The target was a bacterial thiol peroxidase.

Target sequence: MKVTFQGNPLTLKGTQVKVGDTAPDFTVVDNDLNPFKLSNTKGKRVFLTVPSLDTPVCDTEVRKFNQEAVKLGENVTIYTISMDLPFAQGRWCGGAGIDRVKTLSDYKDREFGDNYGVYINELGLLSRAVFVVDENNKVVYVEYLDEITDEPNYEKALEALK

Starting minibinder sequence: SAEEDAEFLEFTLFLFSRLLAFRGGFDYDRVYEEFEDLFRRLFEALGGDIERFRRVMSELFARVLRGASIEELRQYIEEKIREARQ

The predicted pose of the binder on its target:
């Protein structure tokens, strides 16, 4: 599998998912260094992968999702996942206006990158993708961005939660 | 918009710098600051034309992947700035 950066191919590692799959379980790290496991969560869940929250493009993406999440009701949780260290994500989350999105780090074991096929080998970062998982742990929306400088389709992703 | 263009340039710079770090053997902070200026100057010289900028970046990144030195990459961008000014 490949993505491009300014048209130059980069190598994706791992196994990609498709709509209808049971969402692969994973363990990542939350901002307090606690393990976070998909199987310990409930409700409808959105997973956004970004290369780093420290970039304006990724910051803007997550803030747009946070702004739209108010329309989704209380049984929907939005998680952003990156290779950023948990401390950096915690500082990012401390900013005003982020109350519907939780940040998670795949830095330790790379399970999300491997199980969802979003790890960019040449960068050591996650590619940009959007996954929606329903209450039954089924994948109901997937968007893999072929060019990592492009934007995801925010409206389609959120519509999948209806 | 001007905000979207700025965000795109910073993201491009971040990934360019990370790709160079993948190769190893350079001072990340110094290279980041120098290329930030070069990318900004190039984008301005191109009249804010994102598609022309992307085309130059595509060749620049290909040169990184082929092992071009930092000085060669700088010279390439400087040449593209001069060409854009005509």
């Amino acid at each position: 599998m490949k993505v491009t950066f300014q048209g130059n191919p980069l190598t994706l590692k791992g196994t990609q998912v498709k709509v209808g799959d049971t969402a692969p379980d994973f363990t990542v790290v939350d901002n307090d260094l606690n393990p976070f496991k998909l199987s310990n969560t409930k409700g409808k869940r959105v997973f956004l992968t970004v290369p780093s929250l420290d970039t304006p493009v990724c910051d803007t993406e997550v803030r747009k999702f946070n702004q739209e999440a108010v329309k989704l009701g209380e049984n929907v949780t939005i998680y952003t996942i990156s290779m950023d260290l948990p401390f950096a994500q915690g500082r990012w989350c401390g900013g005003a206006g982020i109350d519907r999105v939780k940040t998670l780090s795949d830095y330790k074991d790379r399970e999300f990158g491997d199980n969802y096929g979003v790890y960019i080998n040449e960068l050591g970062l996650l590619s940009r993708a959007v996954f929606v998982v329903d209450e039954n742990n089924k994948v109901v929306y997937v968007e893999y961005l072929d060019e990592i400088t492009d934007e995801p389709n925010y409206e389609k992703a959120l519509e999948a939660l209806k | 918009s001007a905000e979207e263009d700025a965000e795109f340039l910073e993201f491009t710079l971040f990934l360019f710098s990370r790709l160079l770090a993948f190769r190893g053997g350079f001072d990340y902070d110094r290279v980041y600051e120098e290329f930030e200026d070069l990318f900004r100057r190039l984008f301005e010289a191109l009249g804010g034309d994102i598609e022309r900028f992307r085309r130059v970046m595509s060749e620049l990144f290909a040169r990184v992947l082929r092992g071009a030195s930092i000085e060669e990459l700088r010279q390439y961008i400087e040449e593209k700035i001069r060409e854009a000014r005509q």

Every structure and every effect on binding described here came from computation, not from experiment.

Step 1 applied F8P+L19M+S58N to the starting design, the first parent. In binder helix 1, F8 lay against target Q6 and T149, and L19 against target L123. In helix 3, S58 hydrogen-bonded to the backbone of target Q6 and, through its own backbone, to target N8. In the modelled complex, the variant bound less favorably than the parent and was dropped. It had no reliable placement on the target. Proline may have disrupted helix 1, though no swap was tested alone.

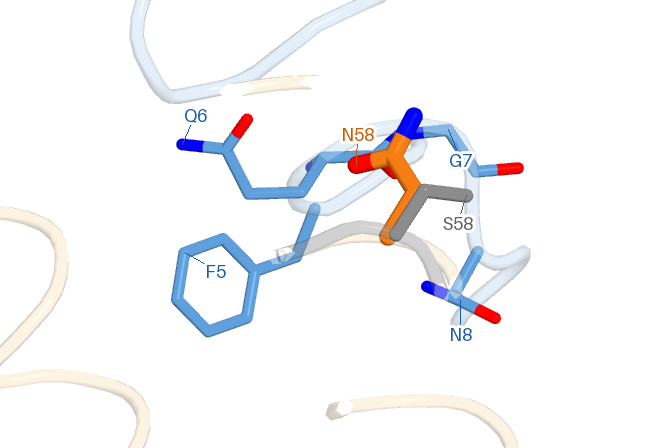
S58N overlaid on the parent's pose near target F5, Q6 and N8, with the old side chain gray, the new one orange and target residues blue. Throughout, dashed lines are the polar contacts of just the one model drawn; a bond that most other predictions lack is treated as absent in the text.

Step 2 was E10R, at a helix 1 glutamate that rested on target P56. Once the swap was introduced, the predicted interaction weakened, and the parent stayed. The binding geometry was too uncertain to read contacts from. A long, positively charged side chain may have suited this position poorly.

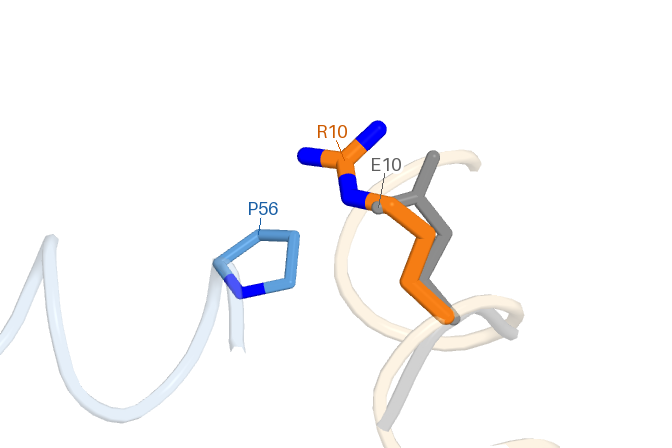
E10R overlaid on the parent's pose beside target P56.

Step 3 combined E10D+M57F. Binder E10 touched target P56, and M57, in helix 3, touched target Q6. With both included, the binder was expected to track the parent closely, and neither was kept. D10 still met P56, while F57 reached target F5 as well as Q6. The wider aromatic contact brought no evident gain in this pairing.

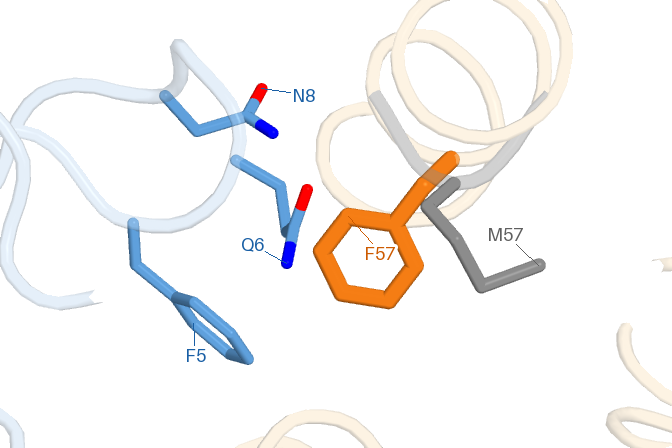
M57F with target F5, Q6 and N8.

Step 4 was F11M+F14Q+L65Y. In helix 1, F11 sat among target P51, T55, V57, I148 and T149, and F14 covered target S52, T55 and L125. L65, in helix 3, met target N8. The variant was modelled as binding less favorably than the parent and was set aside. No dependable pose emerged. Losing two rings from a largely nonpolar patch could have been costly, but so could the tyrosine.

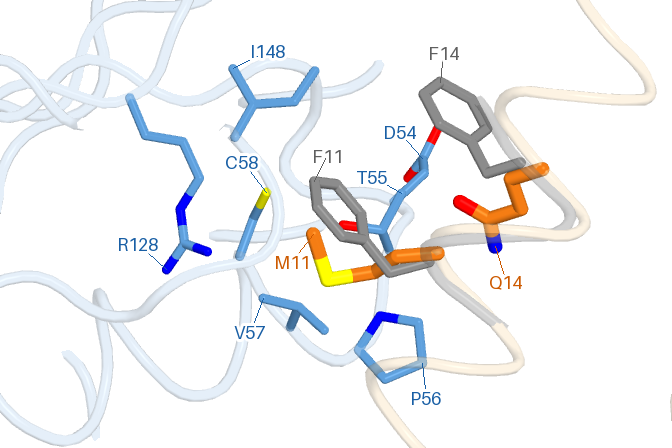
F11M+F14Q overlaid on the parent's pose, with target residues including T55, V57 and I148.

Step 5 was L19A, trimming the helix 1 leucine that leaned on target L123. Once alanine was in place, the predicted interaction strengthened greatly, and the variant became the parent. A19 only grazed target E122 and L123, while binder F22 gained contact with target G124. The leucine had probably been too bulky, and removing it may have let this end of the helix settle against the target loop.

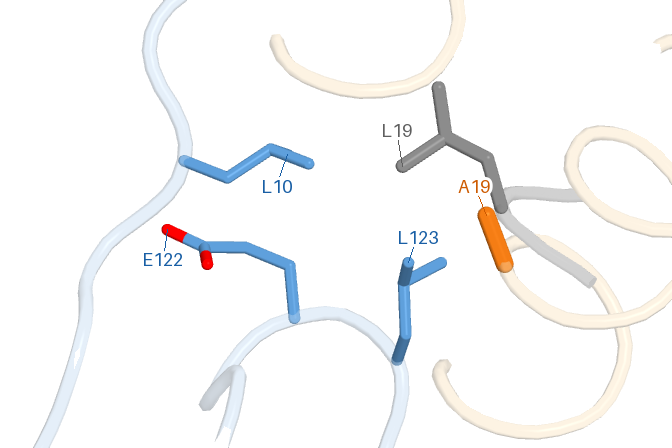
L19A with target L10, E122 and L123.

Step 6 tried A6L+F22R+R54K. In helix 1, A6 had no lasting target contact and F22 lay over target E122, L123 and G124. R54, in helix 3, touched target Q6. Carrying these swaps, the binder was predicted to perform much like the parent, which was retained. R22 hydrogen-bonded to the backbone of target N121 and still met L123 and G124. Binder L6 stayed clear of the target, and K54 only brushed Q6. The new bond may merely have offset lost packing.

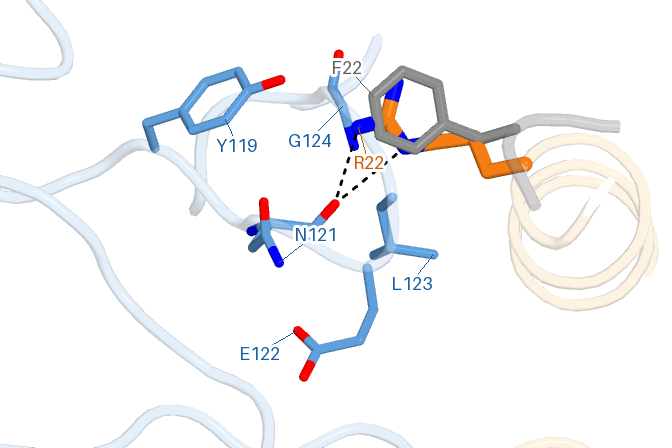
F22R with target Y119 and N121 through G124.

Step 7 was T12A+E79R. In the parent, T12 of helix 1 pressed on target F5, while E79 of helix 4 made no consistent contact. In the computed complex, the variant bound more favorably, and both swaps were carried forward. A12 scarcely reached F5, and R79 remained off the interface. Removing a branched, polar side chain beside the target's ring may have eased the fit, although an indirect effect of the charge reversal could not be excluded.

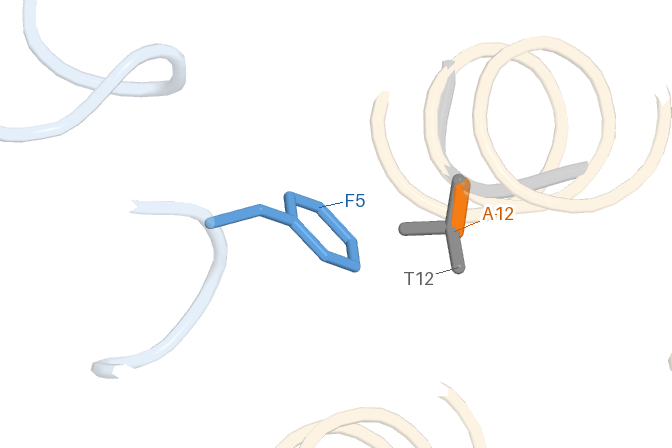
T12A beside target F5.

Step 8 was F8H, at a helix 1 ring that contacted target F5, Q6 and T149. With histidine introduced, the modelled interaction weakened, so F8 stayed. H8 made only glancing contact with target V57 and T149. The smaller, more polar ring apparently could not replace phenylalanine's packing against F5 and Q6.

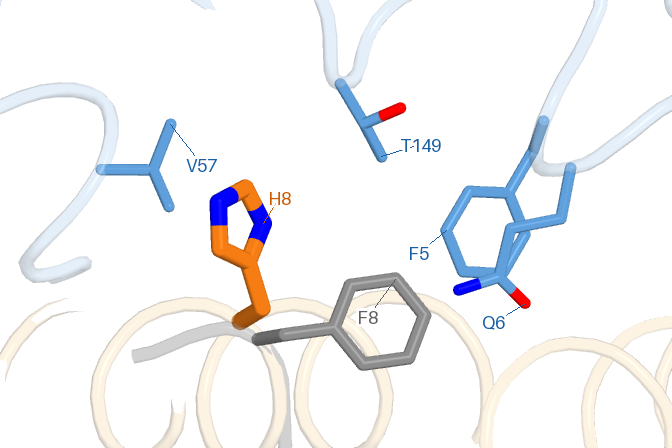
F8H with target F5, Q6, V57 and T149.

Step 9 made E3R+E10Y+F22R, all in helix 1. E3 had no regular partner, E10 touched target P56, and F22 covered target E122, L123 and G124. With this set included, the binder was expected to stay about level with the parent, and it was not adopted. R3 skimmed target T60, and Y10 skimmed P56. R22 hydrogen-bonded to target Y119 and the N121 backbone while lying on L123 and G124. Exposed hydrogen bonds compete with water, which may have limited their net value.

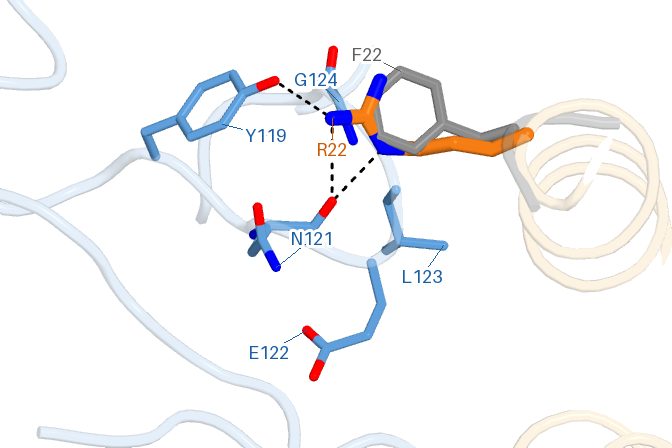
F22R among target Y119, N121, E122, L123 and G124.

Step 10 was F61E, at a helix 3 phenylalanine seated against target F5, N8 and L10. In the model, the variant bound far less favorably than the parent and was discarded. It could not be placed on the target with confidence. Glutamate probably both removed hydrophobic packing and put a charge beside nonpolar side chains, where shedding its water would be expensive.

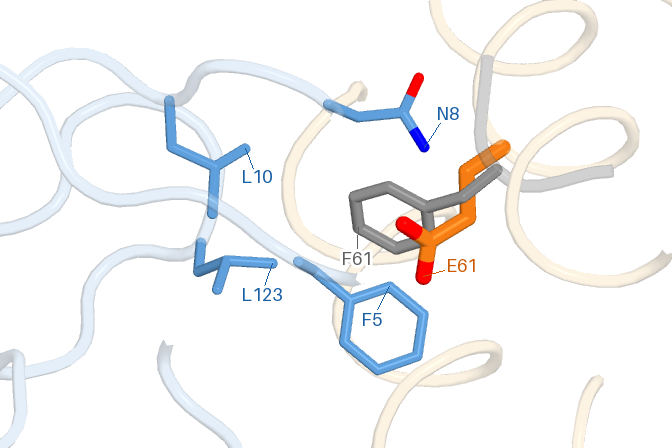
F61E overlaid on the parent's pose near target F5, N8, L10 and L123.

Step 11 combined R40K+S58G+Q75A. R40 in helix 2 and Q75 in helix 4 had no stable target contacts. S58 touched target Q6 and hydrogen-bonded to its backbone, and also bonded to target N8. After these swaps, the predicted interaction was essentially unaltered, and the parent stood. G58 lost the Q6 contacts but kept the N8 bond, which used the binder's backbone. The serine side chain therefore seemed dispensable.

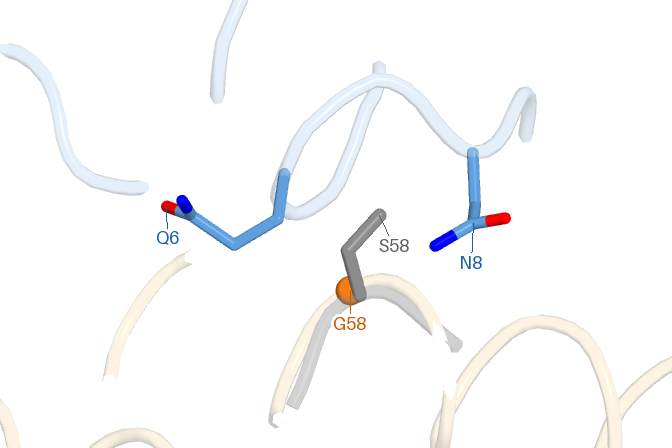
S58G with target Q6 and N8.

Step 12 tested L65Y alone, at the helix 3 leucine that now rested on target L10. With tyrosine there, the binder was predicted to fall far short of the parent, so L65 remained. No trustworthy pose was found. The larger, more rigid side chain may not have fitted against the target strand, and it could also have contributed to the loss in step 4.

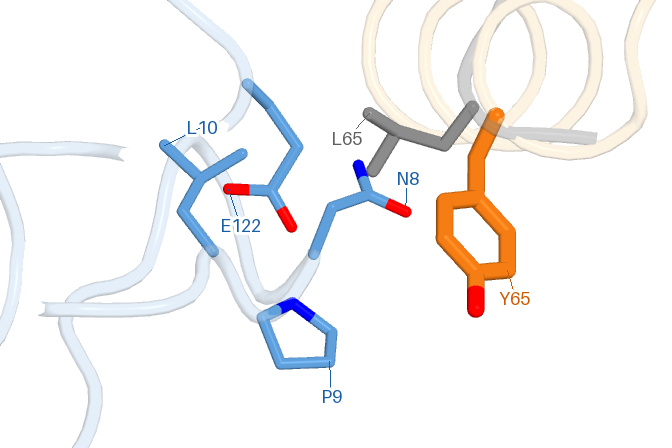
L65Y overlaid on the parent's pose near target N8, P9, L10 and E122.

Step 13 was R18I+F22M in helix 1. R18 hydrogen-bonded to the backbone of target L123 and G124 and lay along L123 and L125, while F22 covered target E122 through G124. The computed complex was less favorable than the parent's, and the pair was dropped. Both new residues kept their packing partners, but isoleucine could not make the hydrogen bonds, and binder L15 lost contact with target I148. The missing bonds were a likely cause, though the swaps were not separated.

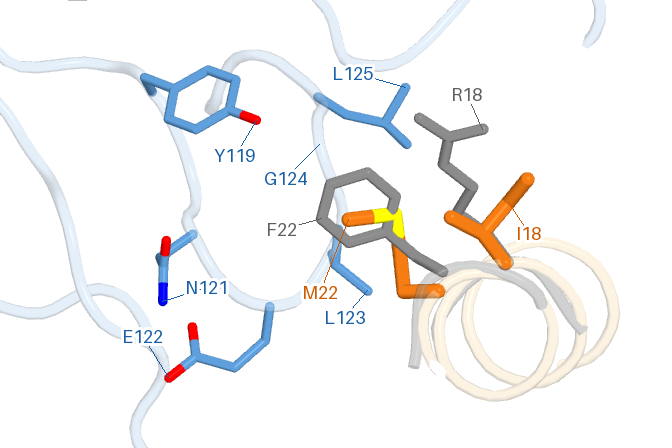
R18I+F22M with target Y119 and N121 through L125.

Step 14 isolated R54K, at the helix 3 arginine touching target Q6. Once lysine was introduced, the modelled interaction stayed about the same, and the parent was kept. K54 also lay against Q6, suggesting that either long, basic side chain could serve.

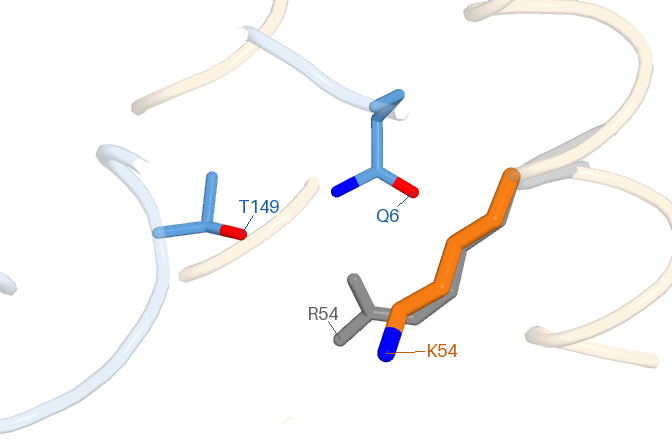
R54K with target Q6 and T149.

Step 15 was F11Y+F22H. Binder F11 contacted target P51, T55, V57, I148 and T149, and F22 contacted target E122 through G124. With the pair included, the binder was expected to underperform the parent and was not kept. Y11 hydrogen-bonded to the backbone of target I148 but lost P51. H22 held its packing and bonded to the backbone of target N121. Placing a hydroxyl in a mostly nonpolar site may have cost more than the bonds returned, although histidine could have shared the blame.

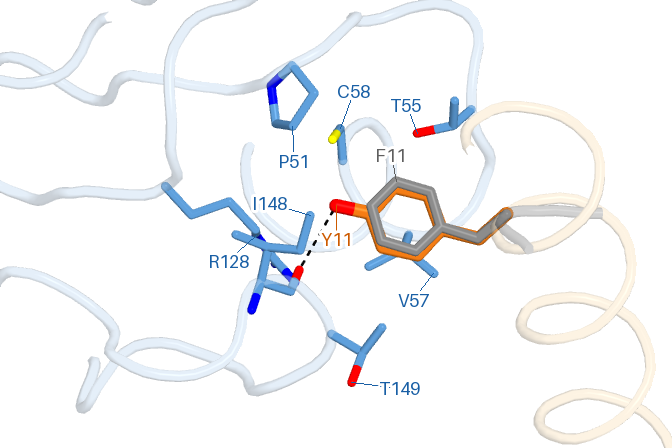
F11Y with target residues including P51, T55, V57, I148 and T149.

Step 16 combined E10Y+F14M+F22R. Binder E10 touched target P56, F14 touched target S52, T55 and L125, and F22 touched target E122 through G124. In the modelled complex, the variant bound more favorably and became the parent. Y10 rested on P56, M14 met only S52, and R22 again bonded to target Y119 and the N121 backbone. Binder E7 left P56 for target V57 and gained a bond to the T60 backbone, coming near the like-charged target D59. Binder F11 lost T55 and V57.

Step 9 had used the same parent and shared E10Y+F22R, so the difference lay in adding F14M or omitting E3R. A flexible methionine may have let helix 1 reseat, but the mixed contact changes did not settle this.

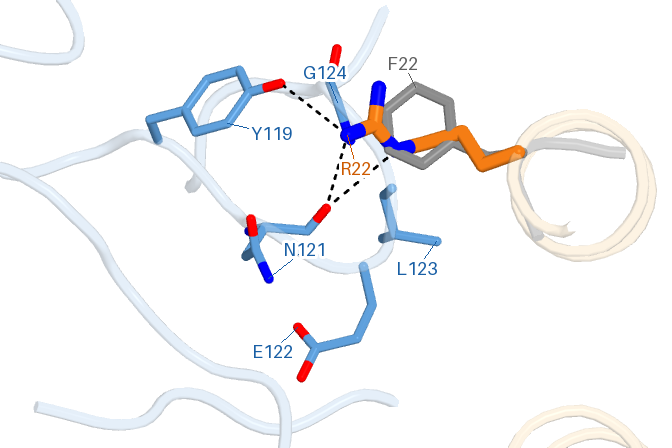
F22R beside target Y119, N121, L123 and G124.

Step 17 was L20V+R23K+D49N. L20 and R23 sat in helix 1 and D49 in a binder loop, none in sustained contact with the target. Once these were introduced, the predicted interaction weakened, and the parent stayed. The new residues also lay off the interface. Binder Y10 gained contact with target D54 and T55, including a hydrogen bond to D54, while binder E7 lost its bonds to target T60 and its proximity to D59. The effect was presumably indirect, perhaps a shift of helix 1.

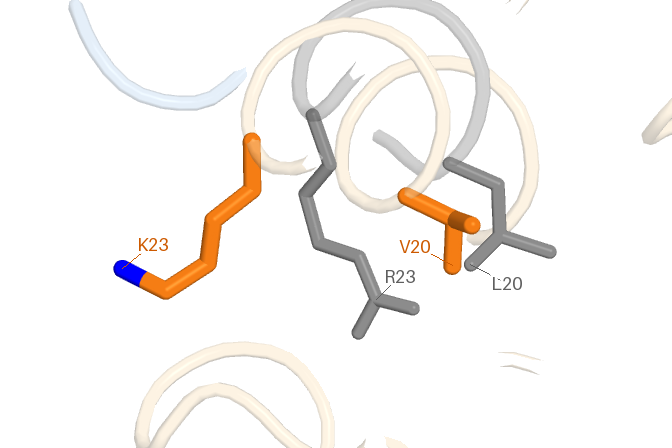
L20V+R23K, with no target residue near enough to be drawn.

Step 18 was M14Y+A19V in helix 1. M14 touched target S52, and A19 lightly met target E122 and L123. With both included, the binder was predicted to underperform the parent by a wide margin and was rejected. Y14 reached target S52, T55 and L125, while V19 and binder L15 both pressed on target L123. Despite the added contact, the bulk may have kept the helix from seating. That would agree with step 5, though neither swap was isolated.

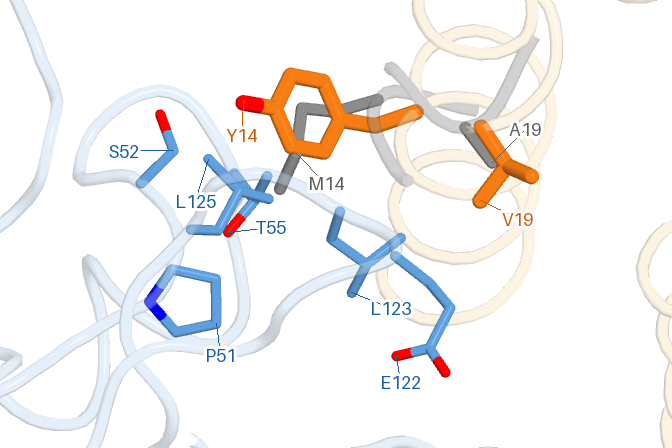
M14Y+A19V with target P51, S52, T55, E122, L123 and L125.

The best design was the one from step 16, carrying E10Y+T12A+F14M+L19A+F22R+E79R. It was predicted to bind far better than the start, and its interface was modelled with confidence.

Final sequence: SAEEDAEFLYFALMLFSRALARRGGFDYDRVYEEFEDLFRRLFEALGGDIERFRRVMSELFARVLRGASIEELRQYIERKIREARQ

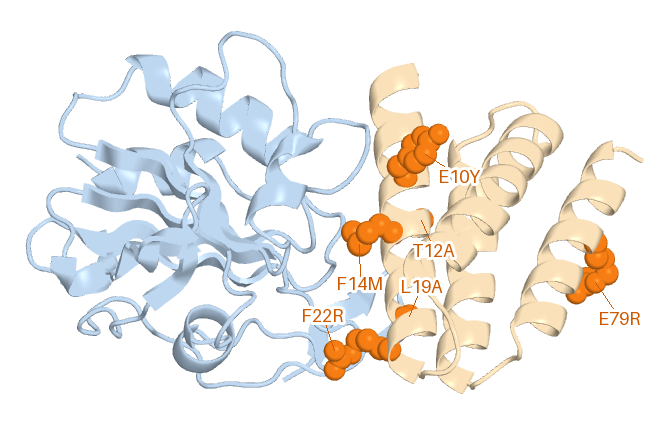
The whole final complex, with the target pale blue, the binder pale orange and side chains that differ from the start as orange spheres.

Overall, the predictions favored a nonpolar face built from binder helices 1 and 3. Phenylalanines at 8 and 11, with L15, together covered target F5, P51, I148 and T149, while F61 and L65 covered the strand residues F5, N8 and L10. Polar contacts flanked this face: binder R18 bonded to the backbone of target L123 and G124, and binder E7 to target T60. The clearest predicted gain came from a small side chain, alanine at 19, opposite target L123. Alanine at 12 was favored alongside R79, and Y10, M14 and R22 were favored as a set. Binder positions 54, 57 and 58 tolerated lysine, phenylalanine and glycine, respectively.

Among single swaps, the predictions argued most strongly against glutamate at 61 and tyrosine at 65, and also against histidine at 8 and arginine at 10. Combined swaps suggested, less firmly, avoiding proline in helix 1, a hydroxyl on the rings at 11 or 14, renewed bulk at 19 and the loss of R18. They favored keeping the nonpolar anchors and leaving room for the target's L123 loop over simply adding contacts.